Q: The target is a YlmC/YmxH family sporulation protein from Eubacteriales: MERFSTLREKQVINICDGKCIGHVFDLVLDCHCGAVCALVVPGCSRLRSYLFGGGEDVVIPWNKVVKIGEDVILVELDHHTPMR

The starting design is a 93-residue minibinder: PPRWERVGSERIEFPELRELFLDFVFAAAQARRRGVSQARMPVRLAGLPREEQLRQLRRIARRVSRLLARDGVSVEIAELDDGRFEAIISGRN

The two are predicted to dock like this:
Amino acid sequence: MERFSTLREKQVINICDGKCIGHVFDLVLDCHCGAVCALVVPGCSRLRSYLFGGGEDVVIPWNKVVKIGEDVILVELDHHTPMR
Amino acid sequence: PPRWERVGSERIEFPELRELFLDFVFAAAQARRRGVSQARMPVRLAGLPREEQLRQLRRIARRVSRLLARDGVSVEIAELDDGRFEAIISGRN
Repeated sequence: MERFSTLREKQVINICDGKCIGHVFDLVLDCHCGAVCALVVPGCSRLRSYLFGGGEDVVIPWNKVVKIGEDVILVELDHHTPMR
Repeated sequence: PPRWERVGSERIEFPELRELFLDFVFAAAQARRRGVSQARMPVRLAGLPREEQLRQLRRIARRVSRLLARDGVSVEIAELDDGRFEAIISGRN
């Protein structure tokens, strides 16, 4: 069983473009069933966050998580998810 | 009201308690996804007297249980014979 504290240590990699998105820092739950619906990763660089008073977080639907490995979390985001 | 909400927006004053809260929520979600009726995981809360550790662990467990009550999930804290603590996550639906 994976712990959230261990999950946070892994890099999130989008397999569609090979880019590192960051590290998970929060979860989204479905209020009806209590299931994890999404992972939340900080959405912008440190610099952008300073300029805009906080960047938008990247919300990765749970069904887009391809694999949770020892060092990485592989996700499949095709850039149709709101990035801004 | 929204159908979901961010877990990390819960008001938790102590950072180690916030991590435990997220650990319990995530463990419950994994147990439910796997169809497991009960899961156990070792837990600890360093830097406090043992009685206070147990009290805070149980407080967080109750808070997770209230959050997930509608889904039949509960979290309890057990003391092991060697003095360690274990979270017991039970699913009932």

Where do they meet?

A: The binder's first strand pairs with the target strand around L27 and L29. Its first helix covers target F4, L7, V36 and W62, and its second reaches the target's C31–G34 turn. All structures and binding effects here are computed, not measured.

Q: Does the E16Q mutant bind more tightly or more loosely than the start?

A: Neither; it is predicted to bind about as well. This first-helix position makes no lasting target contact as either residue, so its charge seems unimportant. The edit is not kept.

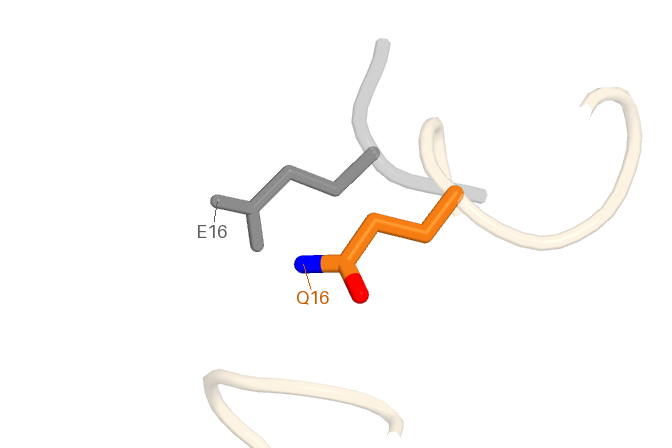
E16Q, with no target residue close enough to draw; close-ups show old side chains in gray, new ones in orange and target residues in blue. These views use one predicted model apiece and draw its polar contacts as dashes; the description keeps to bonds found in a majority of the models.

Q: How does L22E compare?

A: It probably underperforms the start. Binder L22, in the first helix, rests against target F4, and the mutant has no reliable docked structure. A charge is likely a poor partner for that aromatic ring.

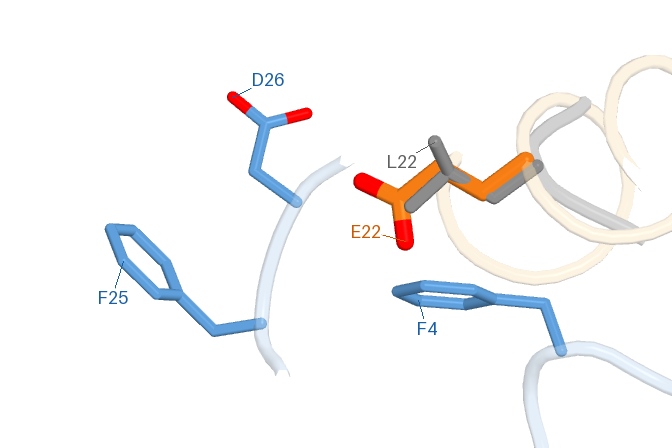
L22E laid onto the earlier pose, with target F4, F25 and D26.

Q: Is complex formation favored or disfavored by A29Q?

A: Neither, by prediction. In the first helix, alanine touches target V36; glutamine also reaches A35 and hydrogen-bonds to the V36 backbone. The extra contacts bring no clear gain, so alanine stays.

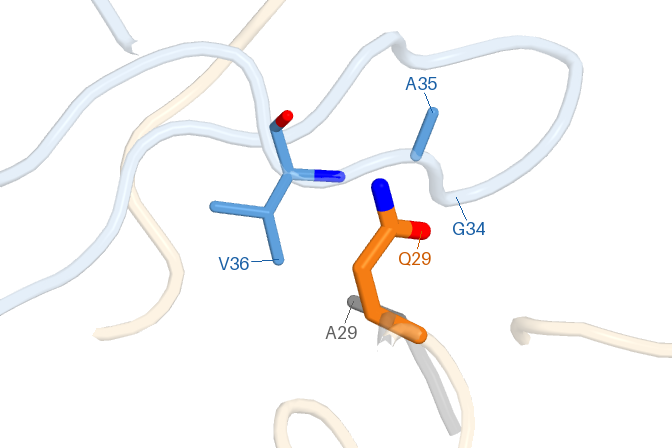
A29Q with target G34, A35 and V36.

Q: Do L22V, F26Y and R32D together tighten or loosen binding?

A: They are predicted to loosen it, and the binder's placement becomes uncertain. All lie in the first helix. Binder F26 nestles among target F4, L7, L27 and W62, where a hydroxyl may be hard to bury. Valine shortens the reach toward target F4, while binder R32 only grazes target C33. No single edit can be blamed.

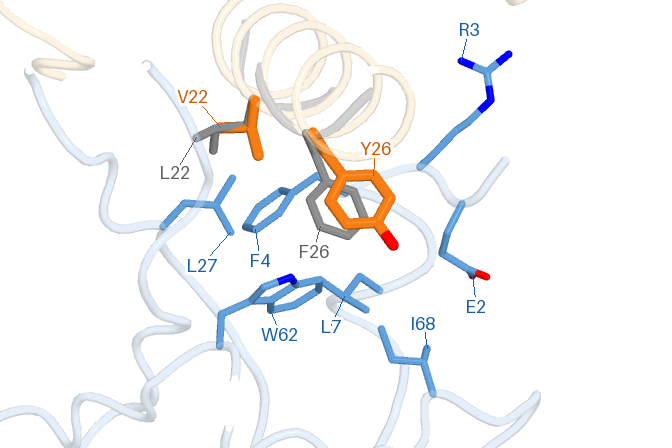
F26Y and L22V laid onto the earlier pose, with target E2, R3, F4, L7, L27, W62 and I68.

Q: Evaluate R3L with F26Q and A29I.

A: This mutant probably underperforms, and it finds no convincing position on the target. Binder R3, in the opening loop, lies against target H32 and bonds to C31 through its backbone. Isoleucine adds bulk beside target V36. Trading the F26 ring for a polar amide is a plausible cause, though not an isolated one.

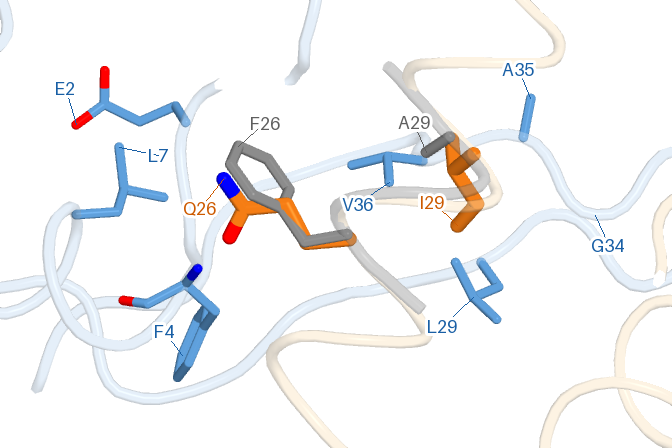
F26Q and A29I laid onto the earlier pose, with target E2, F4, L7, L29, G34, A35 and V36.

Q: Do E19D, D23L and P42G favor the complex?

A: They disfavor it in the model, leaving no dependable arrangement. In the binder's first helix, E19 forms a salt bridge with target R8, and D23 hydrogen-bonds to the backbone of target F4 and S5, which a leucine side chain cannot do. Glycine may also loosen the second strand, where P42 makes a backbone bond to target R3.

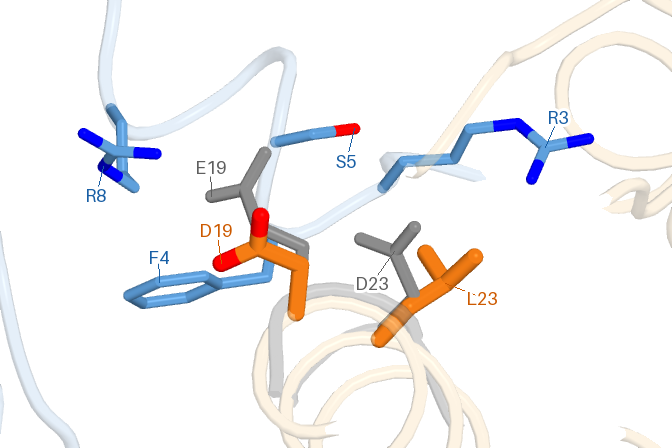
E19D and D23L laid onto the earlier pose, with target R3, F4, S5 and R8.

Q: Does D71A bind more tightly or more loosely?

A: Far more tightly, according to the prediction. The second-helix aspartate presses against target C33 and G34 without a steady hydrogen bond. Alanine keeps the C33 contact, presumably without the cost of burying a charge. Binder F26 also gains target V36, while A29 and R33 ease away from the target. This becomes the best design so far.

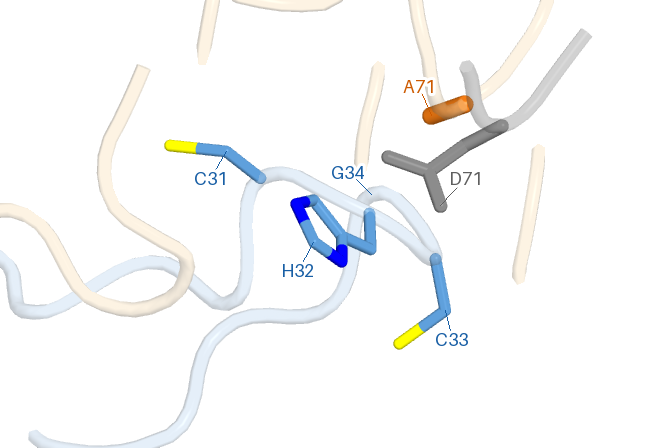
D71A with target C31, H32, C33 and G34.

Q: How do A29L, Q30H and L67R compare with that design?

A: They probably underperform it by a wide margin. Leucine touches more of the target around V36, but histidine loses the first helix's Q30 contacts with target M1 and E2. In the second helix, arginine gives up L67's hold on target L29 and C31, a nonpolar patch that likely suits a charge poorly.

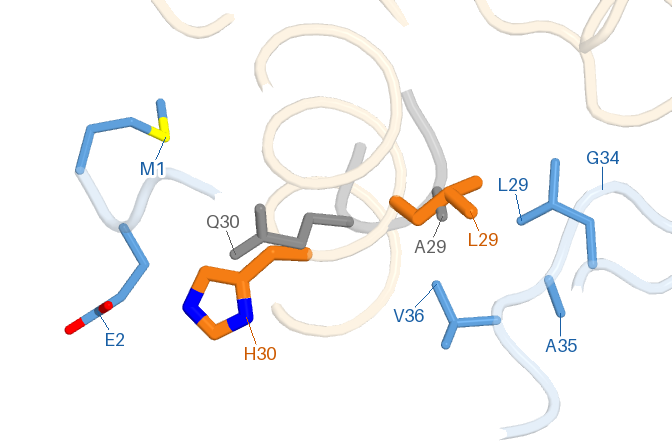
A29L and Q30H with target M1, E2, L29, G34, A35 and V36.

Q: Is the complex favored by V7L, Q30R and A71N?

A: It is predicted to be strongly disfavored. Binder V7, just past the first strand, makes backbone bonds to target D26 and L27; leucine loses these, keeping only contact with L29. Arginine merely brushes target E2 and W62, and asparagine trades target C33 for a bond to the H32 backbone. Disrupted strand pairing may contribute.

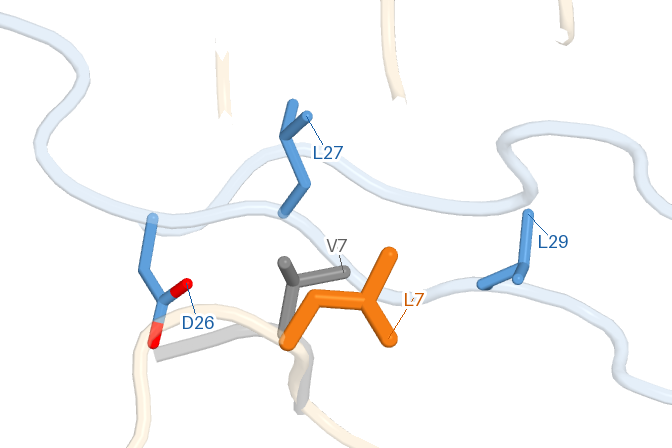
V7L with target D26, L27 and L29.

Q: Do L22G, L68F and A71G tighten or loosen binding?

A: They loosen predicted binding greatly. The glycines give up most of the packing against target F4, L27 and C33, and may destabilize their helices. Phenylalanine, though larger, loses the second helix's L68 contact with target L29.

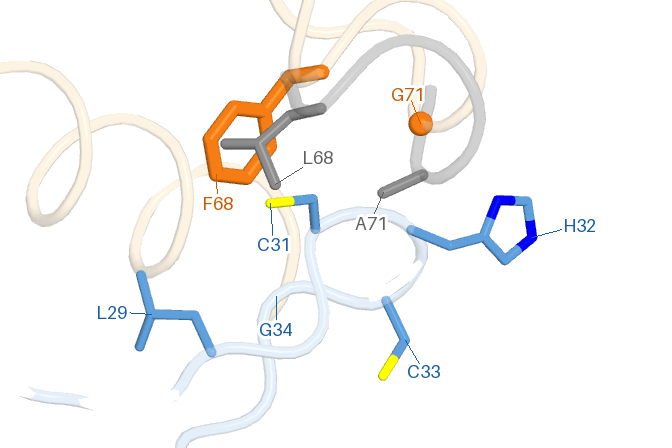
L68F and A71G with target L29, C31, H32, C33 and G34.

Q: Evaluate E19D with Q30F.

A: It probably underperforms the best design so far. Aspartate keeps the salt bridge to target R8 but no longer touches S5. Phenylalanine leaves target M1 and E2 and hardly reaches W62. Either loss could matter.

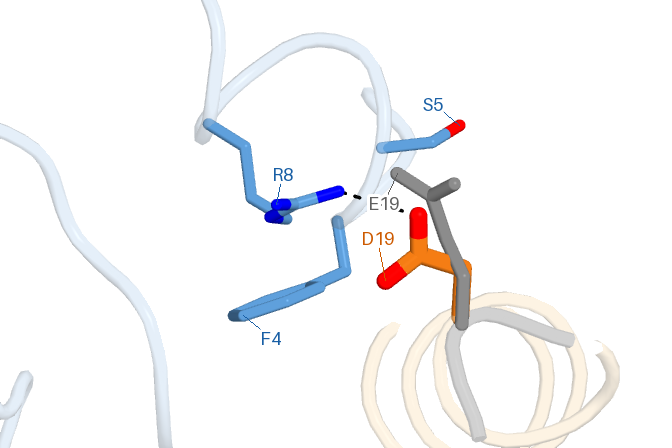
E19D with target F4, S5 and R8.

Q: Do R18I and R70S favor complex formation?

A: The prediction is that they disfavor it. Binder R18, in the first helix, hydrogen-bonds to the target F25 backbone, and R70, in the second, bonds to and lies against target H32. Both shorter replacements lose those interactions, suggesting that polar reach helps at these edges.

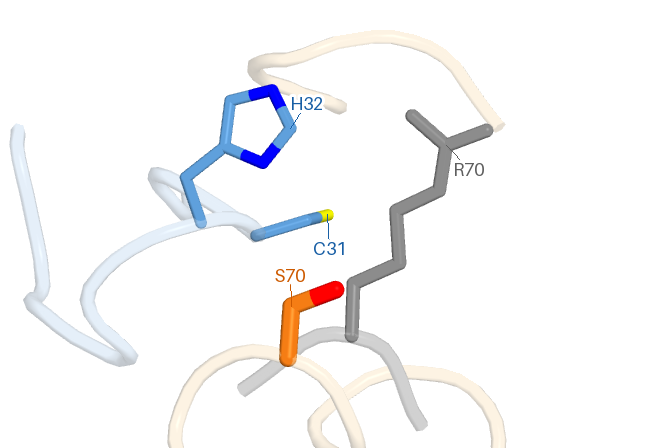
R70S with target C31 and H32.

Q: Is binding tighter or looser with W4L and R33E?

A: Tighter, as modelled. In the first strand, leucine touches target D30 as tryptophan does, and position 33 in the first helix only skims target W62 either way. The contacts do not explain the gain. Both edits carry forward in the new best design so far.

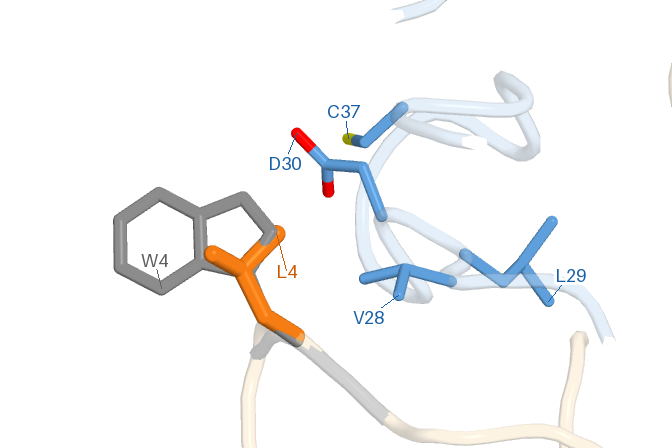
W4L with target V28, L29, D30 and C37.

Q: How do R34K and M41I compare with it?

A: They probably match it. Lysine preserves the charge and the faint contact with target M1 at the first helix's end. In the second strand, isoleucine has less contact with target R3 than methionine, while binder D23 gains some. Neither edit is kept.

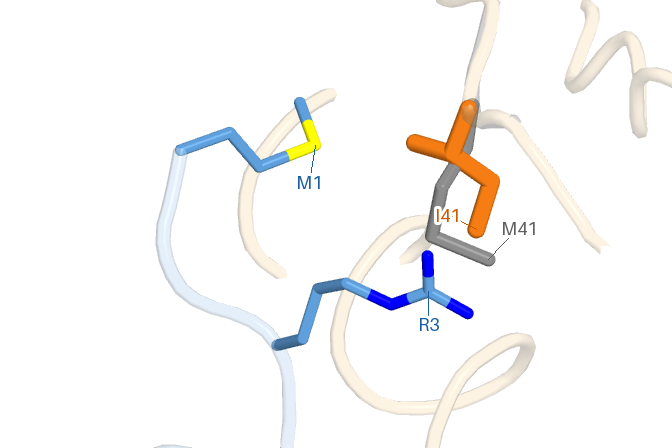
M41I with target M1 and R3.

Q: Is the complex favored or disfavored by L68D?

A: Strongly disfavored, in the prediction. Binder L68 packs against target L29, whereas aspartate only skirts C33 and G34. Binder L67 also loses target C31, F26 loses V36, and V7 loses its bond to D26. Removing this hydrophobic support seems to unsettle the wider interface.

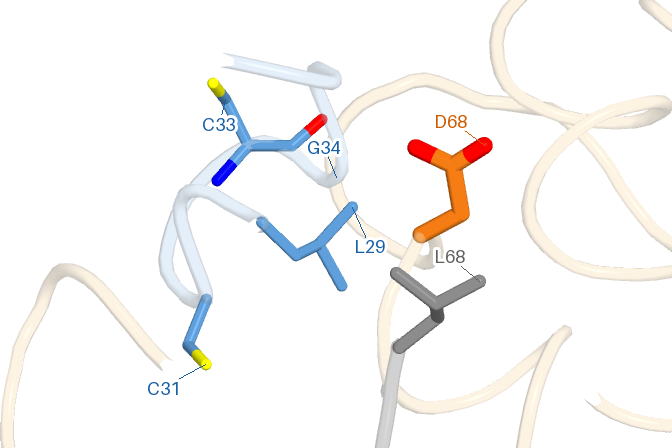
L68D with target L29, C31, C33 and G34.

Q: Do E5Q, S9R and Q30M make binding tighter or looser?

A: They are predicted to tighten it. Glutamine preserves the first strand's backbone pairing with target L29. Arginine, in the following loop, lies near acidic target D26 and D57, a plausible attraction despite little contact. Methionine leaves target M1 and E2 to settle against W62, which binder E33 now hydrogen-bonds, although binder R18 loses its bond. All three edits are kept, and the credit cannot be divided.

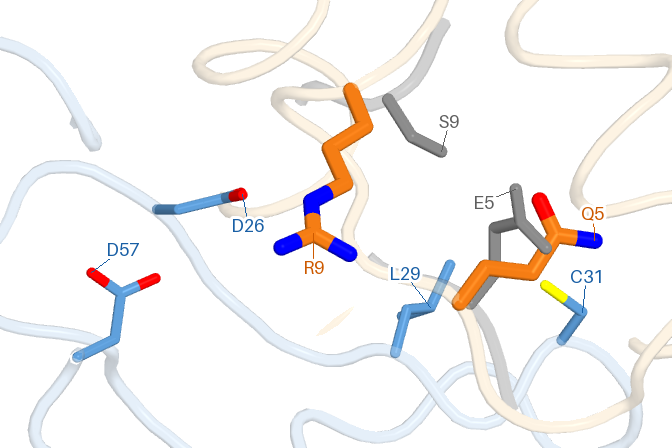
E5Q and S9R with target D26, L29, C31 and D57.

Q: Which design is best overall?

A: That last mutant, carrying W4L, E5Q, S9R, Q30M, R33E and D71A. It is predicted to bind far better than the start, with a confidently modelled interface.

Its sequence is: PPRLQRVGRERIEFPELRELFLDFVFAAAMARERGVSQARMPVRLAGLPREEQLRQLRRIARRVSRLLARAGVSVEIAELDDGRFEAIISGRN

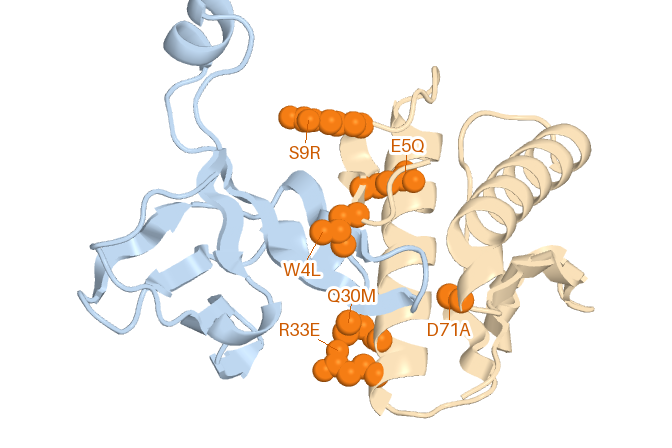
The final complex, with the target pale blue, the binder pale orange and side chains that differ from the start as orange spheres.

Q: What does this target want from a binder?

A: The predictions favor a strand paired with target L27 and L29 through binder positions 5 and 7, beside a hydrophobic core: binder L22 and F26 against target F4 and L27, and binder L67 and L68 against target L29. Position 71 does best with a small nonpolar side chain against target C33.

Around that core, the best design holds target D26 and D57 with binder R6, target R8 with E19, the target F4–S5 backbone with D23, and target H32 with R70. Binder M30 rests on target W62. These roles, like F26's, rest on contacts and combined edits, so they are less certain.

Single edits argue most clearly against acidic side chains at binder positions 22, 68 and 71. Combined edits also caution against replacing F26 or V7, or putting glycine at helix contacts. Extra contacts alone, as at binder position 29, need not improve predicted binding.